# Mutating a minibinder against a thioredoxin family protein

The target is a thioredoxin family protein: MSNKTQNTEIGVIIISGSCCIPGMAPFDEQAKRVVEQAVSETDVKVQVKVIPASTAYFGAIPKDVMAKIITEFNQSGRMPLPAVLINGKVVSYGVPKVEDVKTALLQTLDTKEIKEDAK

The starting binder is a 77-residue minibinder: SPVSFRDFYRFVRNMYEGHLESPEGLRRALRELREIMRKMAEYIEENPDDPDYEEMLEVFASMREFYREVLEKLRRQ

This is the structural model for those sequences.
């Protein structure tokens, strides 16, 4: 039985519309504050990165996530931004709730610990 | 399936459409479009054997035309 855990920092990505869409900056800021609060309340170590939607298509965003954002906006005009991802999994399209981010962080951490313990 | 270059072009046009009513918005759109075109050109250059290569070139030309439209609008301000 091994208690040794090598923490790989959990990655949080916020896909931002503020580059491009008037009035989006407050929502991006709110999403950042929600993530920061969730990090503080869970004491989970993360790296947070904000990526503009205008170039995220060419970035390290899962292709299916970008496809959903682009398709939904093109079809409906609805803006599914800011989008928040934790280790590549979507938490929200739009400003998340603190509890949803906390749950996602703890779930991601638990998955890593279960895999390490099973080895 | 993944979103095409053409769908991305449509996304960019739709996203910036609200910016094109003021000189500040037009200048921001021009700056962002230059970066987008740079990324597109880099991707095209790195993928010469992509089965969609011809479409990528057509879409890049369309994006350049959009850039010119924004520039012309700014000039008329």
């Amino acid at each position: 039985m091994s208690n040794k855990t090598q923490n790989t920092e959990i990655g949080v990505i916020i896909i931002s519309g503020s580059c491009c869409i008037p009035g989006m900056a407050p929502f991006d800021e709110q999403a950042k504050r929600v993530v920061e609060q969730a990090v503080s309340e869970t004491d989970v170590k993360v790296q947070v990165k904000v990526i503009p939607a205008s170039t995220a298509y060419f970035g390290a965003i899962p292709k299916d996530v970008m496809a959903k954002i682009i398709t939904e906006f093109n079809q409906s005009g609805r803006m599914p931004l800011p989008a928040v991802l934790i280790n590549g999994k979507v938490v929200s399209y739009g400003v998340p709730k603190v509890e949803d981010v906390k749950t996602a962080l703890l779930q991601t951490l638990d998955t890593k610990e279960i895999k390490e313990d099973a080895k | 399936s993944p979103v095409s270059f053409r769908d991305f072009y449509r996304f960019v046009r739709n996203m910036y459409e609200g910016h094109l009513e003021s000189p500040e918005g037009l200048r921001r759109a021009l700056r962002e479009l230059r970066e987008i075109m740079r990324k597109m050109a880099e991707y095209i250059e790195e993928n010469p054997d992509d089965p969609d290569y011809e479409e990528m070139l057509e879409v890049f030309a369309s994006m350049r035309e959009f850039y010119r439209e924004v520039l012309e609008k700014l000039r008329r301000q």

Every structure here is a computer model, and every effect on binding is predicted from those models rather than measured.

## 1. F8->M/Y43->E

The pair F8->M/Y43->E is expected to hurt, so the starting design remains the template. On binder helix 1, M8 still lies against target Y57 and F58, but on helix 2, E43 gives up the tyrosine's contact with target F58. Removing rings from an aromatic patch is a plausible cost, though either mutation could be responsible.

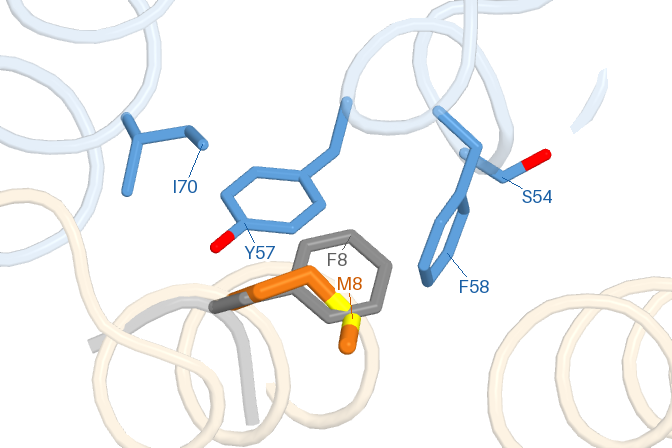
Binder F8->M beside target Y57 and F58, with the old side chain gray, the new one orange and target residues blue. In every panel, a dashed line is a polar contact in that particular model; the text goes by what most predictions agree on, which may be fewer bonds.

## 2. K39->F

K39->F makes essentially no predicted difference, and the template keeps its lysine. K39, on helix 2, already rests against target F58, and phenylalanine reaches target T55 as well. The hydrocarbon stem of lysine may supply all the packing that is useful here.

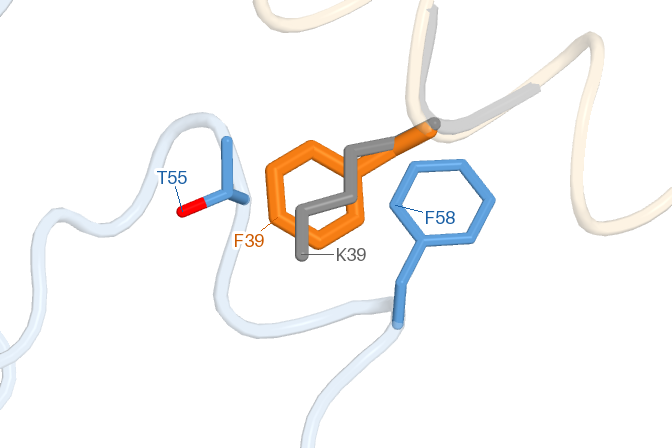
Binder K39->F next to target T55 and F58.

## 3. F5->H

F5->H is predicted to stabilize the complex, and this variant becomes the template. Early in helix 1, phenylalanine touches target Y57 and F58. Histidine leaves F58 but stays against Y57, hydrogen bonding to it through both side chain and backbone. Elsewhere, binder M56 on helix 3 meets target F58, while binder V3 loses its hold on Y57. A polar ring probably suits this spot because tyrosine offers hydrogen bonding as well as a flat face.

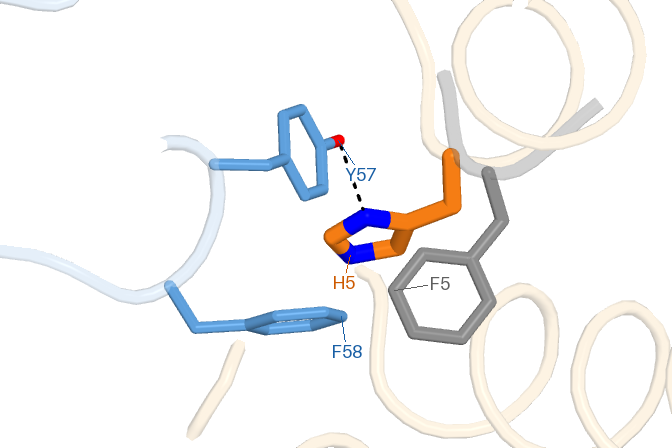
Binder F5->H with target Y57 and F58.

## 4. H5->I/I36->Q

For H5->I/I36->Q, the predicted effect is strongly negative. I5 touches target Y57 and F58 without histidine's hydrogen bonds, while Q36 on helix 2 adds a bond to the backbone of target S54. Binder D52 gains a salt bridge to target K63, but binder D7 and F11 lose their backbone bonds to target N74. The losses seem to outweigh the gains, and neither mutation is kept.

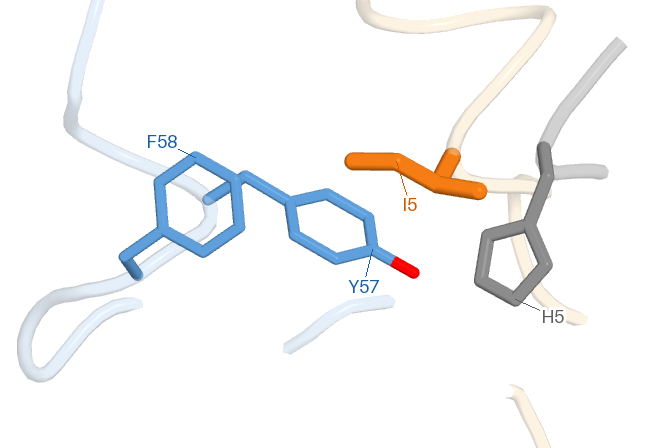
Binder H5->I alongside target Y57 and F58.

## 5. F11->D

F11->D is expected to hurt badly and is dropped. In the template, this helix 1 ring sits among target I69, I70, F73 and M79. The variant cannot be placed reliably on the target, so its contacts are unknown. A short, charged side chain would likely leave this greasy site unfilled and be costly to bury.

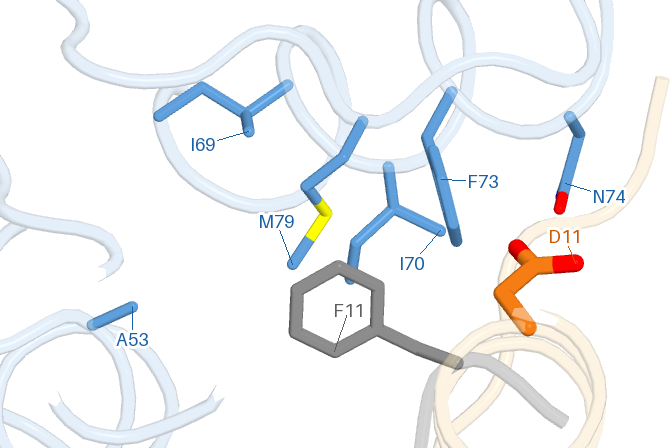
Binder F11->D with target I69, I70, F73 and M79.

## 6. N14->H

N14->H is predicted to destabilize the complex, so asparagine stays. Both side chains reach target F73 from helix 1, but only asparagine hydrogen bonds to target N74. Binder Y16 also loses touch with target C20. The small amide probably has a bonding geometry that the bulkier ring cannot match.

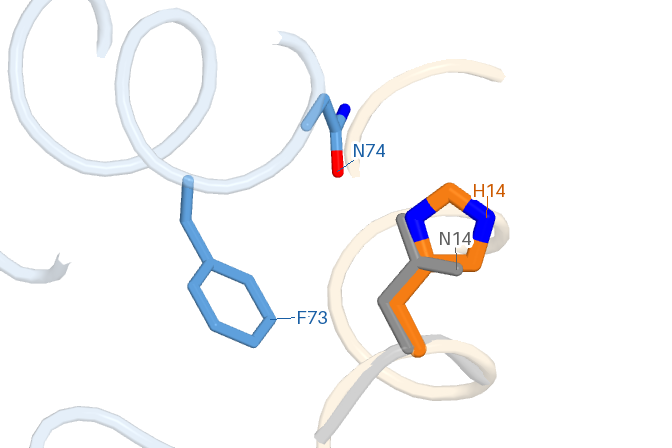
Binder N14->H near target F73 and N74.

## 7. F8->L/I36->H

Combining F8->L/I36->H has a large negative predicted effect, and the template stands. There, binder F8 contacts target Y57, F58 and I70, and binder I36 contacts target S54. The variant yields no dependable bound arrangement to compare. Leucine may cover too little surface, or histidine may fit poorly beside S54, but both are guesses.

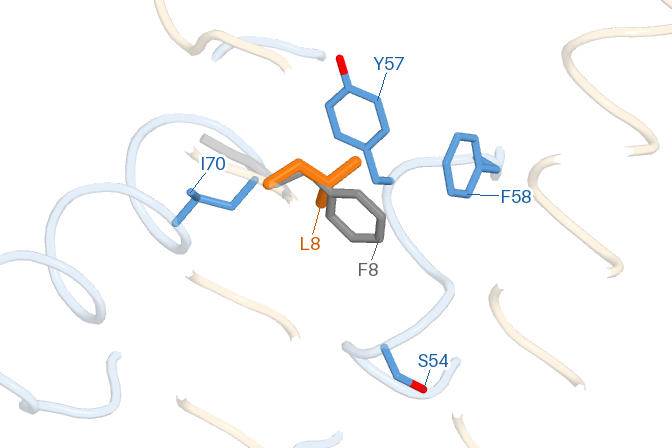
Binder F8->L with target S54, Y57, F58 and I70.

## 8. P2->A/Y16->Q

P2->A/Y16->Q is expected to hurt considerably and is set aside. In the binder's opening loop, A2 lacks proline's contact with target A67. On helix 1, Q16 only grazes target C20, where tyrosine rests against it. Lost nonpolar contact at either site could contribute.

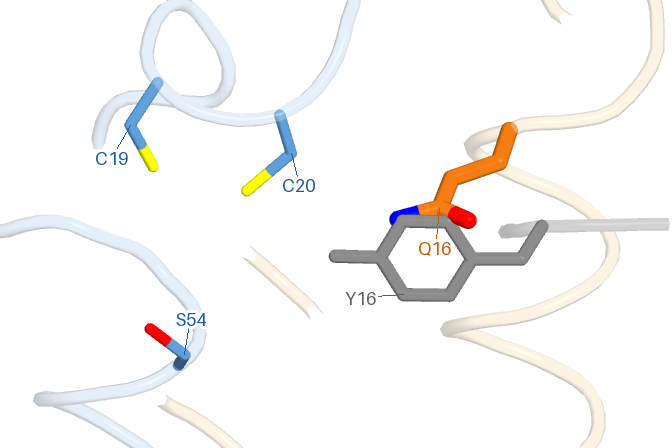
Binder Y16->Q near target C19, C20 and S54.

## 9. D7->Q

The predicted effect of D7->Q is sharply negative, so aspartate is retained. This helix 1 position bonds to target N74 through its backbone both before and after. The mutation removes a negative charge, but the contacts do not explain the result.

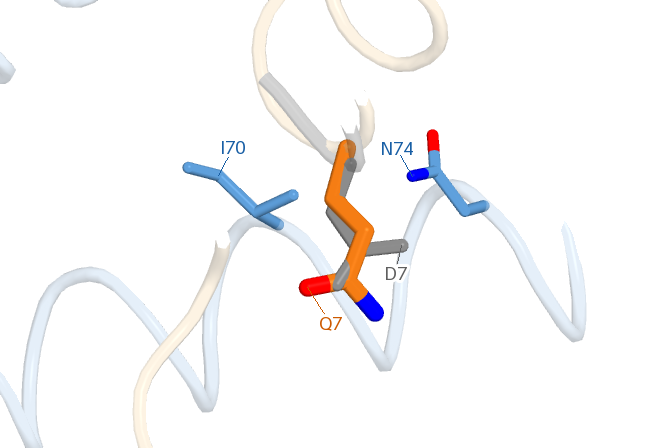
Binder D7->Q beside target I70 and N74.

## 10. V3->W/H5->W

V3->W/H5->W is predicted to destabilize the complex greatly and is not kept. Loop residue W3 retains valine's contacts with target A67 and I70 and adds Y57. W5 touches target Y57 and F58 but lacks histidine's hydrogen bonds, and binder M56 leaves F58. As in variant 4, extra packing may be a poor trade for those bonds, though the accompanying mutation again clouds the cause.

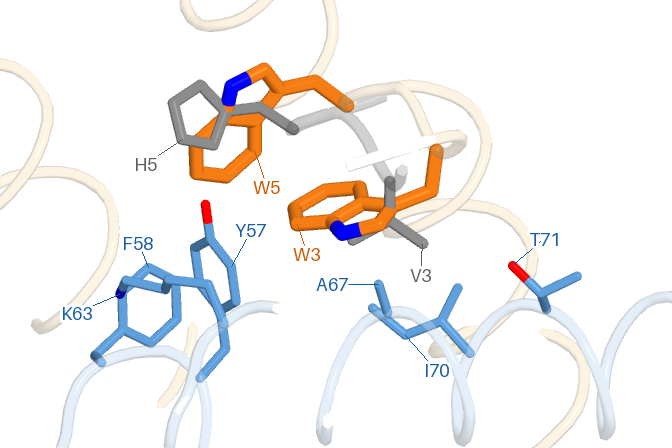
Binder V3->W/H5->W among target Y57, F58, A67 and I70.

## 11. F8->Y/R28->K

F8->Y/R28->K is expected to help, and both mutations enter the template. Y8 preserves the ring's contacts with target Y57, F58 and I70, while its hydroxyl bonds to the backbone of target S54. On helix 2, K28 loses arginine's bond to the backbone of target C19 and only brushes S18 and C19. Tyrosine looks the likelier source of the gain, since it adds a polar bond without sacrificing packing, but no variant separates the two.

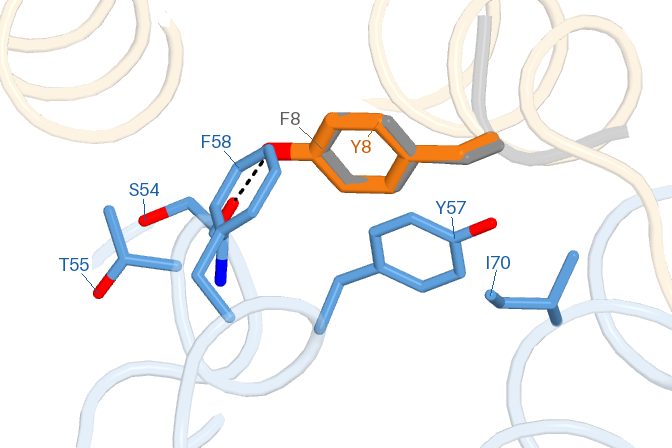
Binder F8->Y with target S54, Y57, F58 and I70.

## 12. D7->V/R10->K

With D7->V/R10->K, the predicted effect is negative, leaving the template as it is. On helix 1, V7 keeps the backbone bond to target N74, and K10 leans on N74 as arginine does. These unchanged contacts offer no explanation, although this variant shares the loss of aspartate with variant 9.

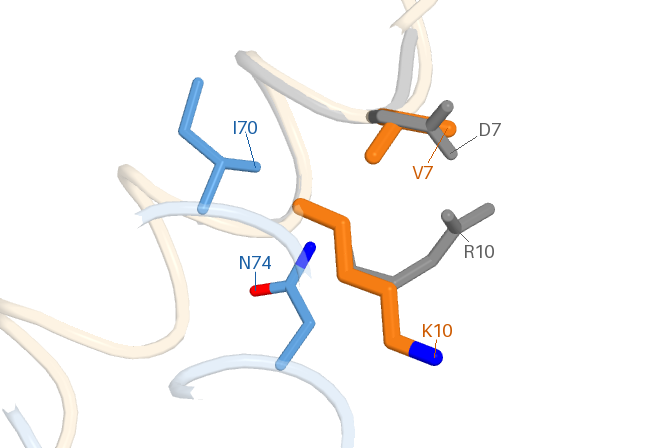
Binder D7->V/R10->K near target I70 and N74.

## 13. M40->F

M40->F is predicted to be roughly neutral and is not adopted. Either side chain meets target F58 from helix 2, but with phenylalanine present, binder M56 no longer does. The new ring may simply replace packing that the methionines already provide.

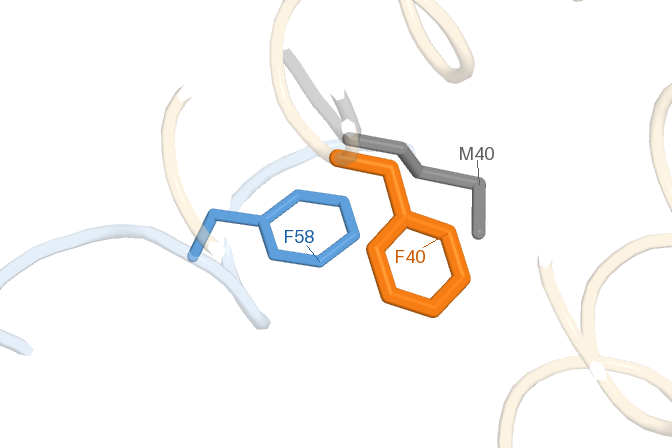
Binder M40->F next to target F58.

## 14. S4->G/K39->V

S4->G/K39->V is expected neither to help nor to hurt, so the template holds. Loop position 4 bonds to target Y57 through its backbone, which glycine also does here. V39 touches target T55 and F58, as lysine does in the current template. Neither original side chain appears essential.

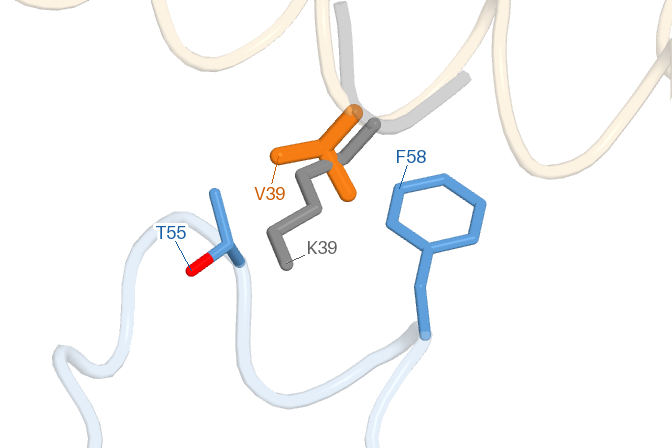
Binder K39->V beside target T55 and F58.

## 15. H19->N/E32->Q

H19->N/E32->Q is predicted to destabilize the complex severely and is discarded. On helix 1, H19 only skims target C20, whereas N19 sits against target P22. Position 32 on helix 2 stays at the fringe. Farther away, binder F11 and M15 pick up target M66 and I21, respectively, while target N74 loses its contact with binder R10 and its bonds to the D7 and F11 backbones. This suggests that helix 1 has shifted.

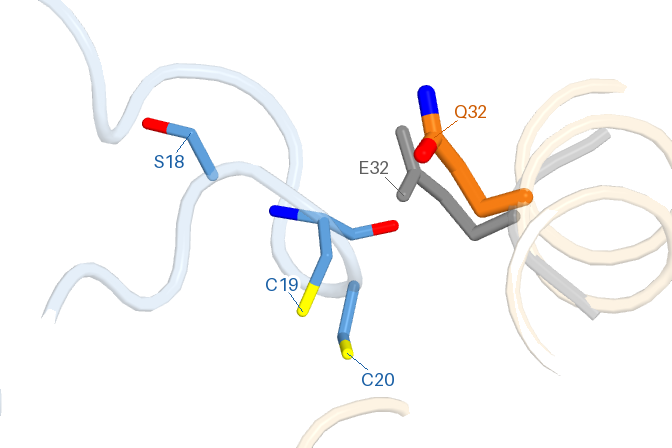
Binder E32->Q near target S18, C19 and C20, with the old binder superimposed on the new pose.

## 16. E32->Q

Alone, E32->Q leaves predicted binding about the same and is not carried forward. Both side chains lie just within reach of target C19 and S54, though binder R10 loses contact with target N74. This points to H19->N, alone or in combination with E32->Q, as the problem in variant 15.

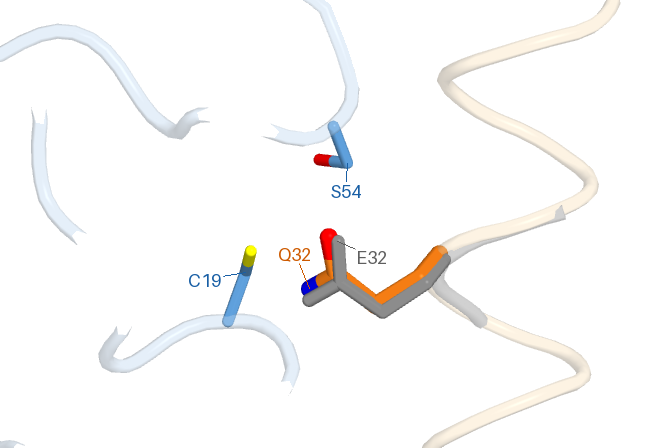
Binder E32->Q with target C19 and S54.

## 17. M15->N

M15->N is expected to hurt a great deal, so methionine stays. From helix 1, it spans target C20, S54, F73 and M79, while asparagine reaches only C20 and F73. A short polar amide is probably a poor substitute for a long, flexible side chain on this largely nonpolar surface.

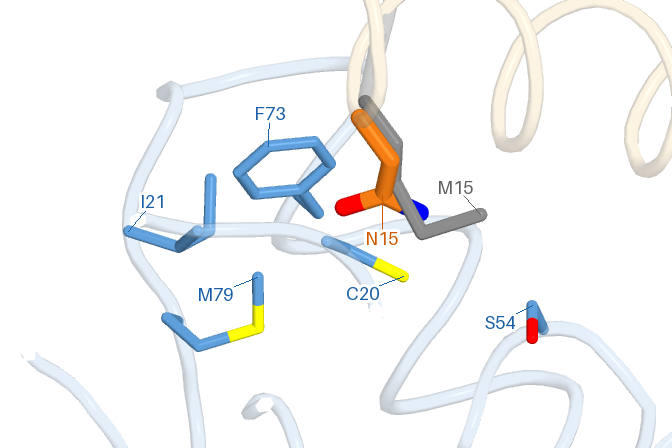
Binder M15->N among target C20, S54, F73 and M79.

## 18. S4->G/M40->F

S4->G/M40->F has no appreciable predicted effect, and the template is unchanged. This time G4 loses the backbone bond to target Y57, suggesting that the bond is dispensable. F40 again lies against target F58 while binder M56 loses that contact.

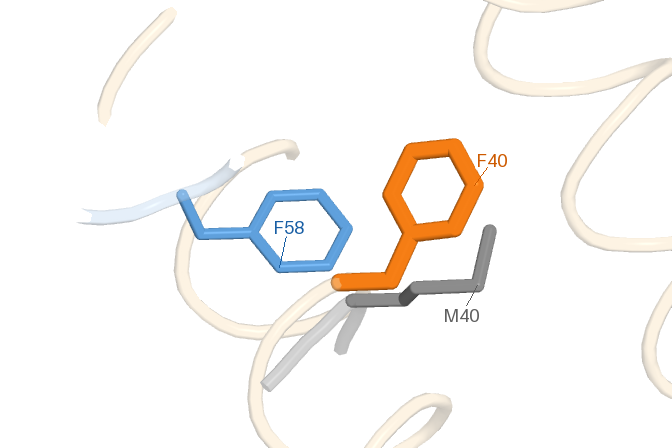
Binder M40->F alongside target F58.

## The final design and what the target wants

The best design is variant 11, which carries F5->H/F8->Y/R28->K: SPVSHRDYYRFVRNMYEGHLESPEGLRKALRELREIMRKMAEYIEENPDDPDYEEMLEVFASMREFYREVLEKLRRQ

It is predicted to bind far better than the starting design, and its interface is modelled with confidence.

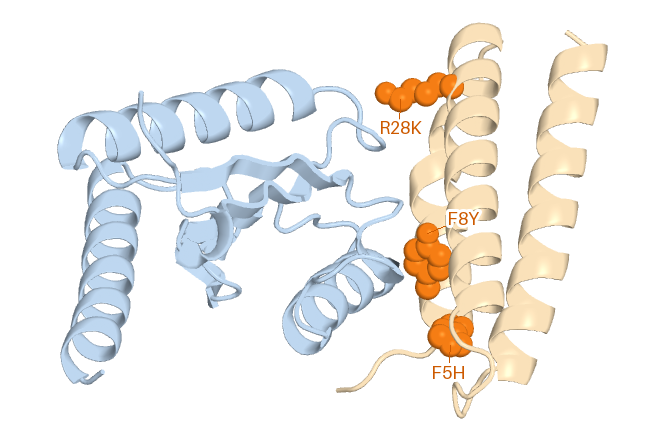
The whole final complex, with the target pale blue, the binder pale orange and side chains that differ from the start as orange spheres.

The predictions favor an interface carried mainly by binder helix 1. Large nonpolar side chains suit positions 11 and 15, with F11 against target I69, I70, F73 and M79, and M15 extending the patch to target C20 and S54. Nearby, rings that also hydrogen bond are favored: H5 at target Y57, and Y8 against target Y57, F58 and I70 with its hydroxyl at the S54 backbone. A small amide suits position 14, where it bonds to target N74.

The binder's contacts around target F58 look more forgiving at position 39, which accepts lysine, phenylalanine or valine, and at position 40, which accepts methionine or phenylalanine. Extra aromatic bulk brings no predicted gain at either.

The predictions argue against short polar or charged residues at 11 and 15, and against replacing D7, even though its role is unexplained. Evidence from paired mutations also discourages giving up histidine at 5 or the ring at 8, and suggests caution with binder P2, V3, Y16, H19, I36 and Y43.